Side-chain swaps in a minibinder against ribosomal protein S8

The target was 30S ribosomal protein S8 from unclassified Diapherotrites.

Target sequence: MRLDPYTDALTHIKNCDFVAKSICNVTHISKLLIKTLEILAKEKYIVGFDVKSKAEKKEAVVKLNGMLTNLKAIKPRYSIEYRDFEKFEKRYLPSRSVGILIVSTPKGLMTHIEAKKEKIGGRLIAFVF

Starting minibinder sequence: MDPEVRRVMRELGMSDRERAIFAAFYRRYLPLSARGEPPPDYTPGGEDGATAEQLLLLAERPELRRAFSRAVRRARAA

Folding the sequences together gives this model.
């Protein structure tokens, strides 16, 4: 039984990359996962991804490049103000200049760097490094 | 140790301490990853401080991180 498909998908992707698979198939995808993958690709943590629809099922094919050291959903999804990002950077990221937090904001899903620049808060969704 | 990994560590100019930290990670997790058993997740502030230090070393050195993946593939094929 799958209790949280988003969390499971991120764990699966990270594990695939660490065992040196070049692609990772993810089922039960959501709009949140697709937006997360777009950020990961833009930040060069993955090569890219394709969404395939067969019949009524959507799957993502994630192309990996050995750049993920960790990728994890943050639970609970803390609601934070933009002034608080540094506290959570220190909590989840290995150093000041390495990694990103993925934040759900009223303007959409974005990195904590972008959210700080926009001076908007949101909900912490995931981290990657 | 895989020859490419050794070469990359040398090219990156890693200190003796950094090399020892990575070597411990490599010895433990290269065979596990080759069998499909990835390293445990990073846990901020967890008791496994050596694992956190090892992951930080990899996160800061993408060439080493990728060389590890290629070494995993070679170990799996052997």

All structures were predicted, and every binding outcome was computed from them rather than measured.

The first design carried R65K, in helix 4 of the binder, and scored below the starting sequence. The arginine had formed a salt bridge with target D17, hydrogen-bonded to the backbone of target D17 and L68, and rested against target F18 and G66. With lysine, the binder could not be placed reliably. Lysine kept the positive charge, so what it lacked was probably arginine's broad, flat tip, which can donate hydrogen bonds in several directions.

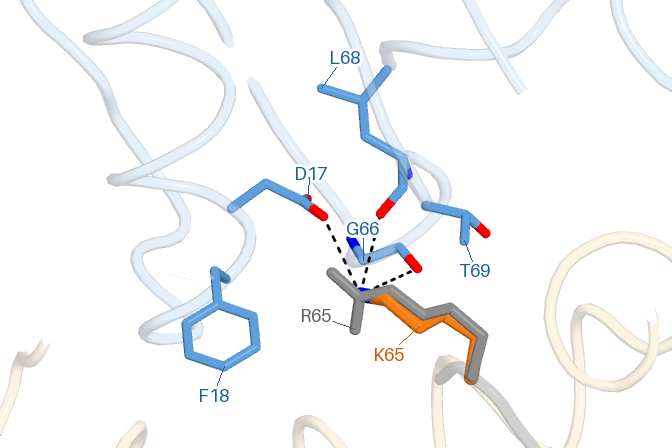
R65K is shown with the old side chain in gray, the new one in orange, and target D17, F18, G66, L68 and T69 in blue. Each close-up shows one of several predicted models, with close polar atoms joined by dashes; a bond that most other predictions lack is treated as absent in the text.

The swap L55V, in helix 3, brought a large predicted loss. Leucine had packed against target T69, whereas the valine design had no dependable binding position. Valine is shorter and less comfortable in a helix, so it may have fallen short of the target or unsettled helix 3. The starting sequence remained the working design.

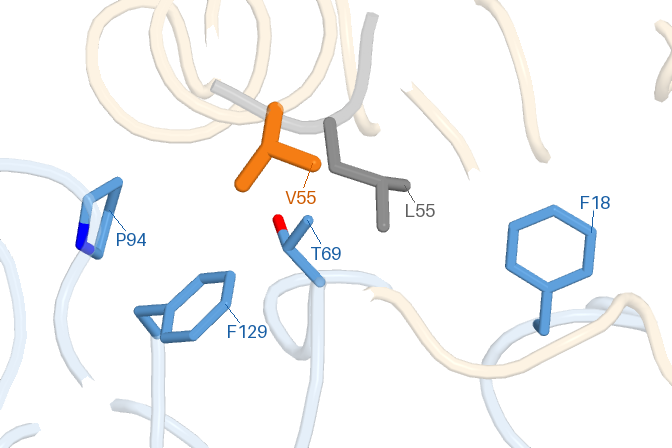
Binder swap L55V is shown with target F18, T69, P94 and F129.

With F68Y, in helix 4, computed binding went up sharply. The ring lay against target F18 both before and after the swap, so the contacts alone did not explain the gain. Tyrosine preserves aromatic packing and adds a hydroxyl, which might have suited a partly exposed position. This became the working design, and Y68 was carried forward.

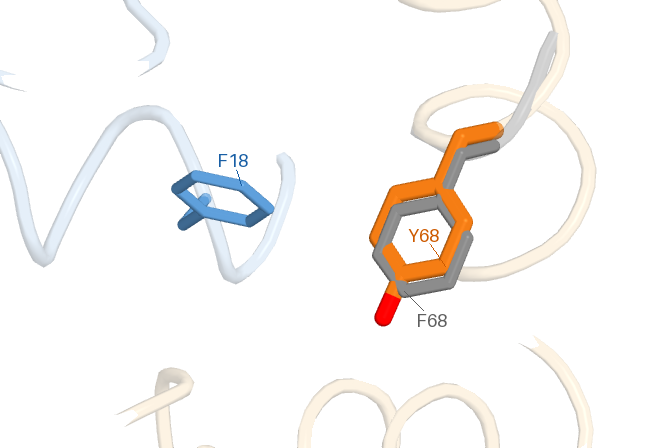
Binder swap F68Y is shown beside target F18.

The next design added S33F, in helix 2, and scored far below the working design. Serine had only grazed target F18 and V19, and with phenylalanine the arrangement of the complex became uncertain. Hydrophobic neighbors can make a larger nonpolar residue look attractive, but there may have been too little room here for a ring.

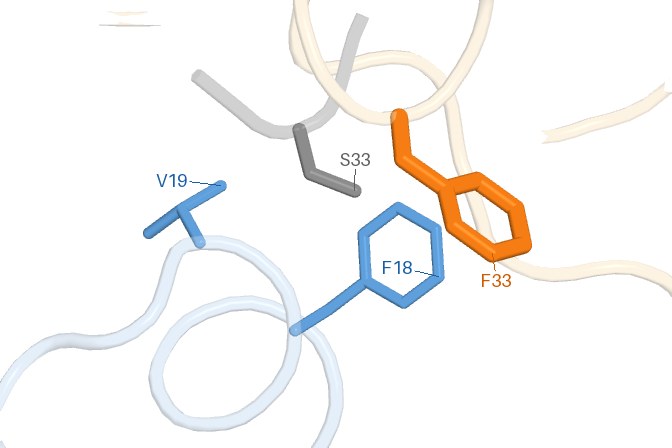
Binder swap S33F appears with target F18 and V19.

R65F, in helix 4, produced a large predicted loss. Where arginine had linked the binder to target D17 and L68, phenylalanine left it without a trustworthy placement. An aromatic ring could in principle pack against target F18, but it offers neither a charge nor hydrogen-bond donors, which suggested that bulk alone could not do the job.

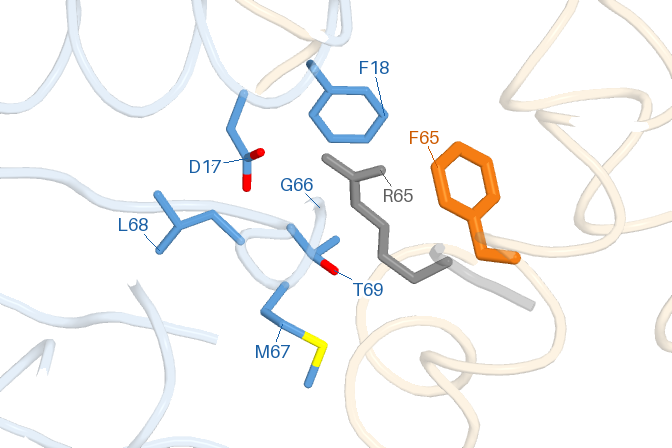
R65F is laid onto the earlier design's pose, among target D17, F18, G66, M67, L68 and T69.

Computed binding went down steeply with R65A, at the same position. Alanine could reproduce neither arginine's salt bridge to target D17 nor its reach to the target backbone, and no convincing complex emerged. Since alanine favors helices, the missing interactions were a likelier cause than damage to helix 4.

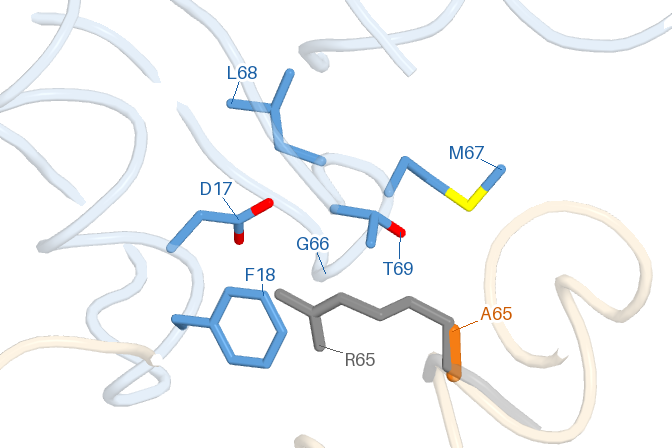
R65A is overlaid on the earlier design's pose, with target D17, F18, G66, M67, L68 and T69.

The design with G36A, in a binder loop, scored far below the working design. Glycine had brushed target V19, while alanine made no lasting contact and the binder sat differently on the target. Glycine allows backbone angles that other residues find costly, so even an added methyl group may have reshaped the loop leading to binder P38 and P39.

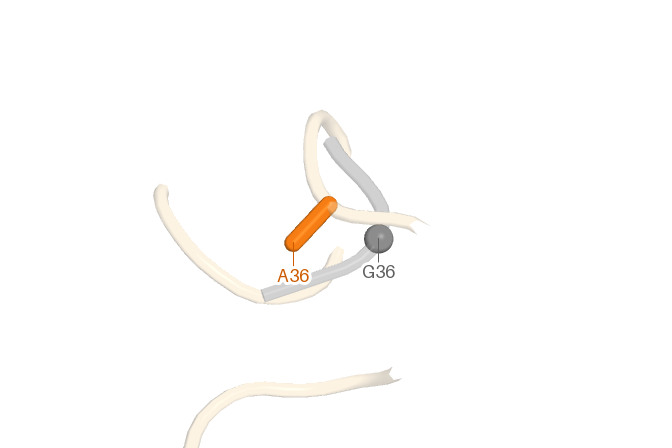
G36A is shown with the old binder laid onto the new pose and no target residue near enough to draw.

A59V, in helix 3, gave a large predicted loss. In the working design alanine sat against target F129, but with valine the binder found no well-defined position. A small residue that already touches an aromatic ring may be filling all the available space, and valine's branched side chain plausibly crowded it.

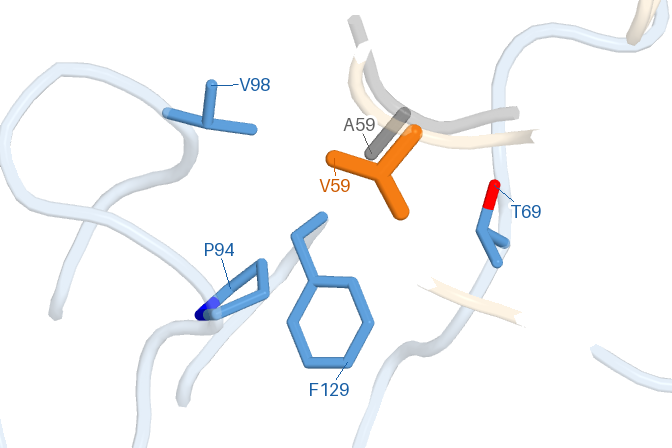
Binder swap A59V is shown with target T69, P94, V98 and F129.

After the swap R66Y, in helix 4, computed binding went down by a wide margin. Arginine had lain against target M67, and the tyrosine design could not be positioned with confidence. Aromatic rings often pair well with methionine, but this site may have needed a slender, flexible chain that could follow the target's loop.

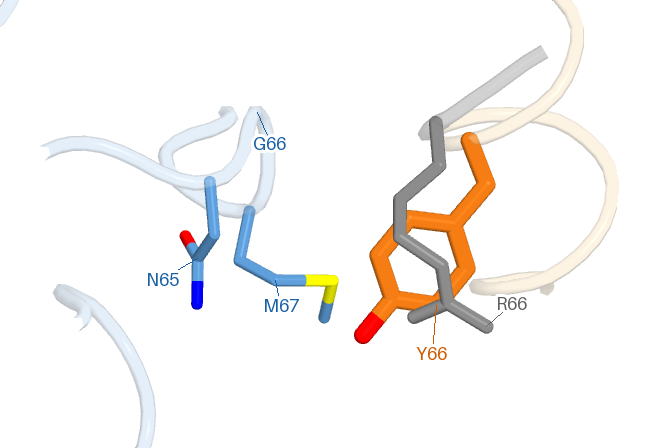
Binder swap R66Y appears beside target N65, G66 and M67.

Y42W, in a binder loop, led to a large predicted loss. Y42 had packed against target F129 and used its own backbone to hydrogen-bond with target N70. With tryptophan, no reliable complex was predicted. The larger ring may have displaced the loop, since even a backbone hydrogen bond depends on the attached side chain fitting its surroundings.

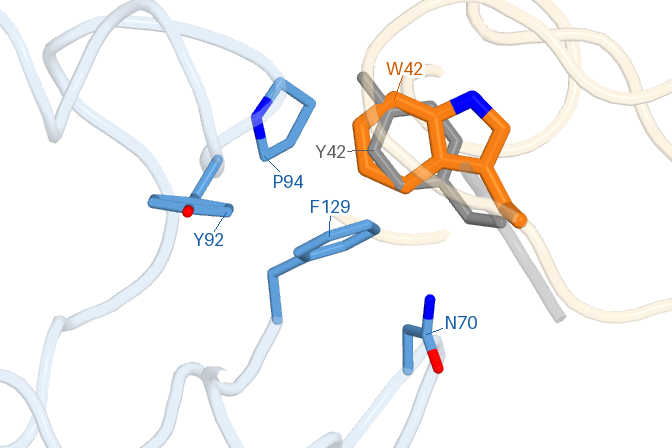
Binder swap Y42W is shown with target N70, Y92, P94 and F129.

The design carrying S69E, in helix 4, scored far below the working design. Serine had been in marginal contact with target D17, A20 and G66. Glutamate held no consistent contact, and the binder adopted another pose. A longer, negatively charged side chain could have been repelled by target D17, or could simply have been too big for the gap.

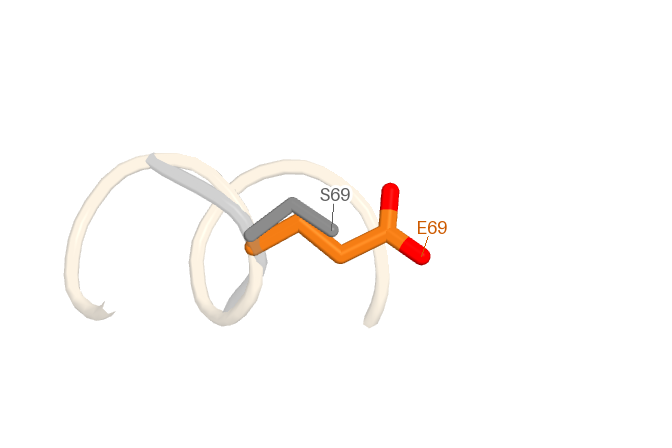
S69E is shown with the old binder overlaid on the new pose, where no target residue is close enough to appear.

With Y42F, in the binder loop, computed binding went down heavily. Phenylalanine did not maintain tyrosine's contacts with target N70 and F129, and binder R65 also lost its hydrogen bond to the backbone of target D17. The old contacts revealed no specific role for the deleted hydroxyl. Together with the tryptophan result, however, this suggested that both the size and the polar tip of tyrosine helped seat the loop.

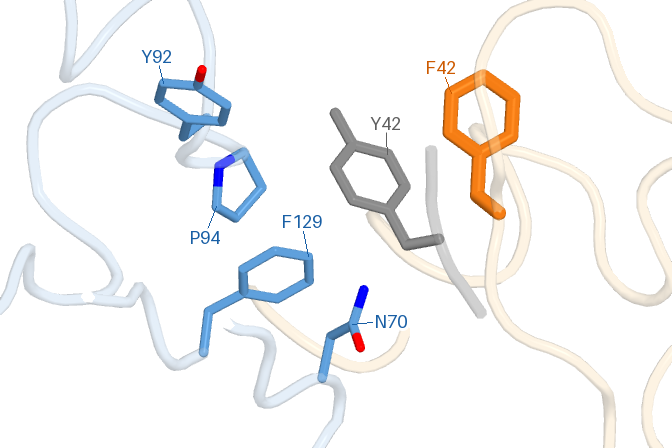
Binder swap Y42F appears with target N70, Y92, P94 and F129.

R66Q, in helix 4, yielded a predicted gain. Glutamine kept arginine's packing against target M67, added packing against target G66, and formed a hydrogen bond to the backbone of target N65. Shorter than arginine and more flexible than tyrosine, it apparently placed its amide at a suitable distance from the target's loop. The working design now carried both F68Y and R66Q.

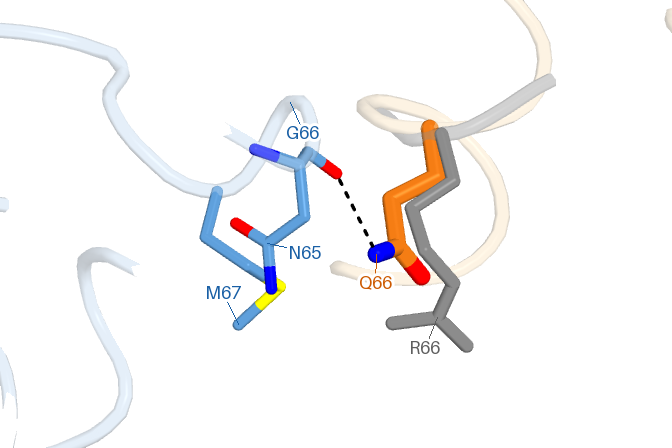
Binder swap R66Q is shown beside target N65, G66 and M67.

S69T, in helix 4, left computed binding about the same. Threonine turned serine's faint contacts with target A20 and G66 into real packing, but binder Q66 lost its packing against target G66, as did binder V72 against target V19. These changes may have cancelled out, which is a reason to check the neighbors of any swap. The working design kept serine.

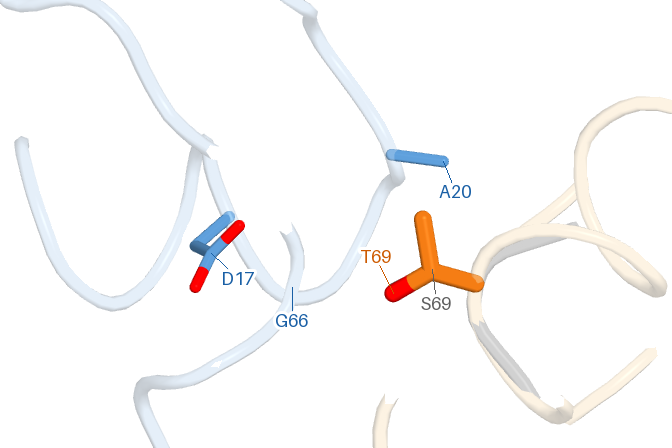
Binder swap S69T appears with target D17, A20 and G66.

The swap F25K, in helix 2, caused a large predicted loss. Phenylalanine had been among the binder residues gathered around target F18, and with lysine the binder's placement became unreliable. A charge is costly to bury in a hydrophobic cluster, and removing the ring may also have weakened the binder's own fold.

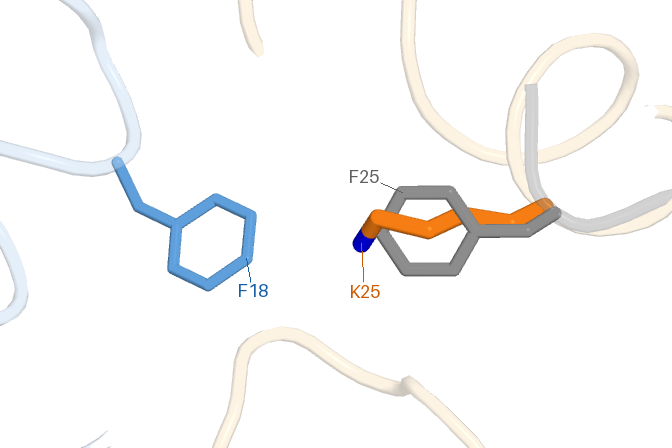
F25K is laid onto the earlier design's pose, next to target F18.

S33F, made this time with Q66 present, scored far below the working design. Serine by now packed against target V19. Phenylalanine reached both target F18 and V19, and binder D41 gained a salt bridge with target K72. However, binder F25 and R65 lost their packing against target F18, and binder Q66 against target G66. The new ring seemed to have won its contacts by displacing more valuable ones.

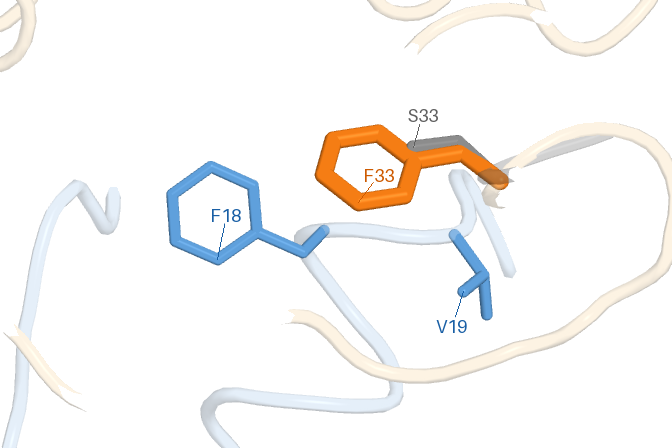
Binder swap S33F is shown next to target F18 and V19.

Computed binding went down sharply with R65Q, in helix 4. Arginine's network around target D17 and L68 gave way to a complex with no dependable arrangement. Glutamine can donate hydrogen bonds, but it is shorter and uncharged. Alongside lysine, phenylalanine and alanine, it pointed to a site that needed arginine's combination of reach, charge and hydrogen-bond geometry.

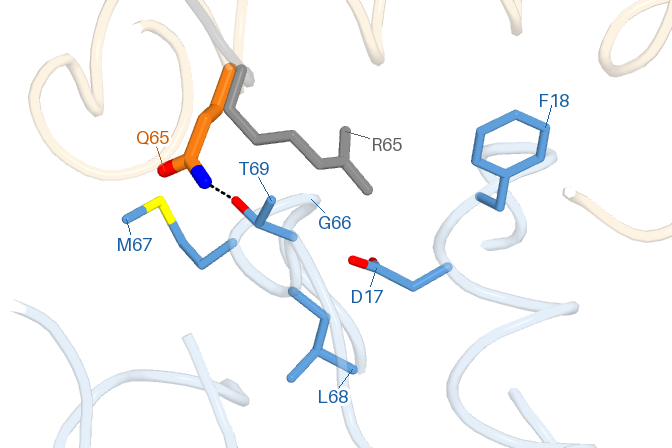
Binder swap R65Q appears among target D17, F18, G66, M67, L68 and T69.

P38M, in a binder loop, resulted in a large predicted loss. Proline had rested on target N15 and V19, but methionine kept only the N15 contact, and binder Q66 no longer packed against target G66. Proline's ring restrains the backbone, so it probably offered both a compact surface and a preformed loop shape that flexible methionine could not supply.

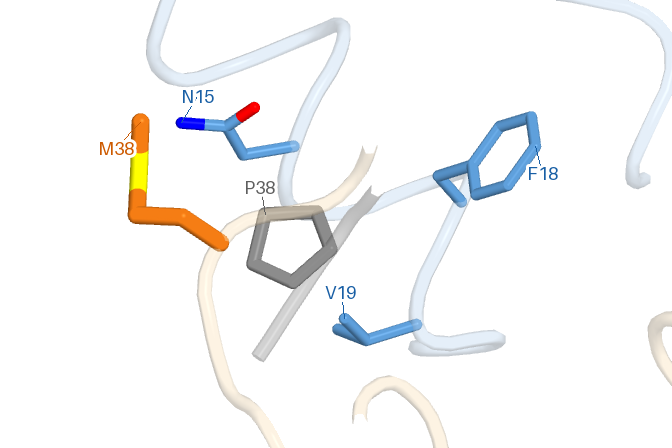
Binder swap P38M is shown with target N15, F18 and V19.

The design with P44E, also at a loop position, scored about level with the working design. Proline had leaned on target R91, whereas glutamate only skimmed target K72, and binder D41 lost its salt bridge with target K14. Those interactions may have contributed little, or attraction to target K72 may have offset their loss. The swap was not kept.

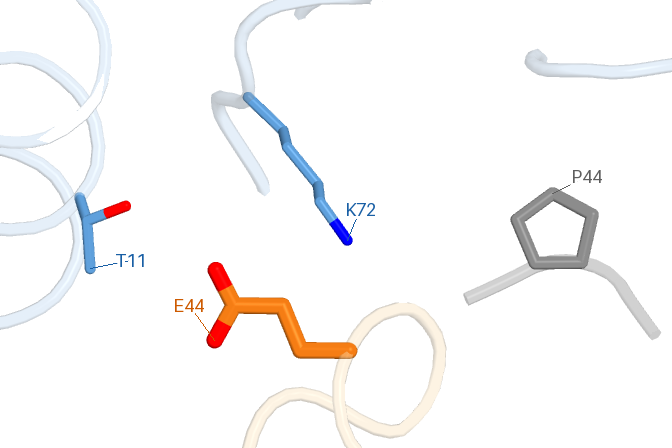
P44E is shown with the old binder laid onto the new pose, near target T11 and K72.

The best design overall combined F68Y and R66Q. It scored far above the starting sequence, and its interface was predicted with confidence.

Final minibinder sequence: MDPEVRRVMRELGMSDRERAIFAAFYRRYLPLSARGEPPPDYTPGGEDGATAEQLLLLAERPELRQAYSRAVRRARAA

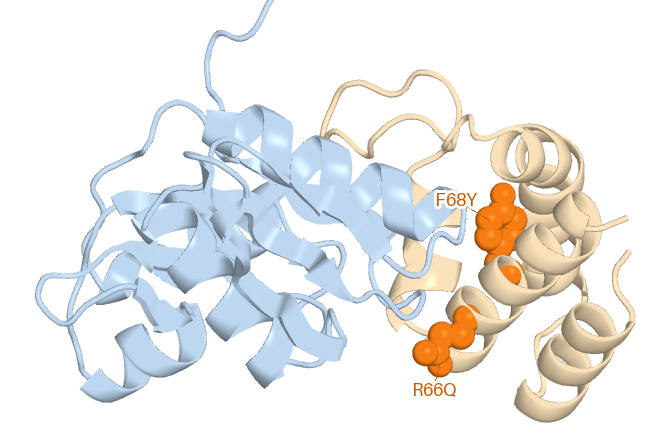
The whole final complex is shown with the target in pale blue, the binder in pale orange, and the changed side chains Y68 and Q66 as orange spheres.

The predictions favored a binder that surrounded target F18 with aromatic and nonpolar groups, supplied by binder F25, P39, L58 and Y68, with tyrosine strongly preferred to phenylalanine at position 68. Beside that cluster, they favored polar side chains able to reach the target's backbone. Arginine at binder position 65 bonded to target D17 and L68 and outscored every replacement tried, while glutamine at binder position 66 bonded to target N65. On the target strands bearing T69, N70 and F129, the preferred binder residues were tyrosine at 42, leucine at 55 and a small alanine at 59. Near target V19, the binder loop did better with glycine at 36 and proline at 38.

The predictions disfavored added bulk at binder positions 33 and 59, an aromatic ring at 66, lysine at 25 and glutamate at 69, although threonine at 69 and glutamate at 44 were tolerated. Even conservative swaps at positions 42, 55 and 65 lowered computed binding. What they favored against this target was close-fitting packing around its F18 and hydrogen bonds to its nearby backbone, made without pushing existing contacts aside.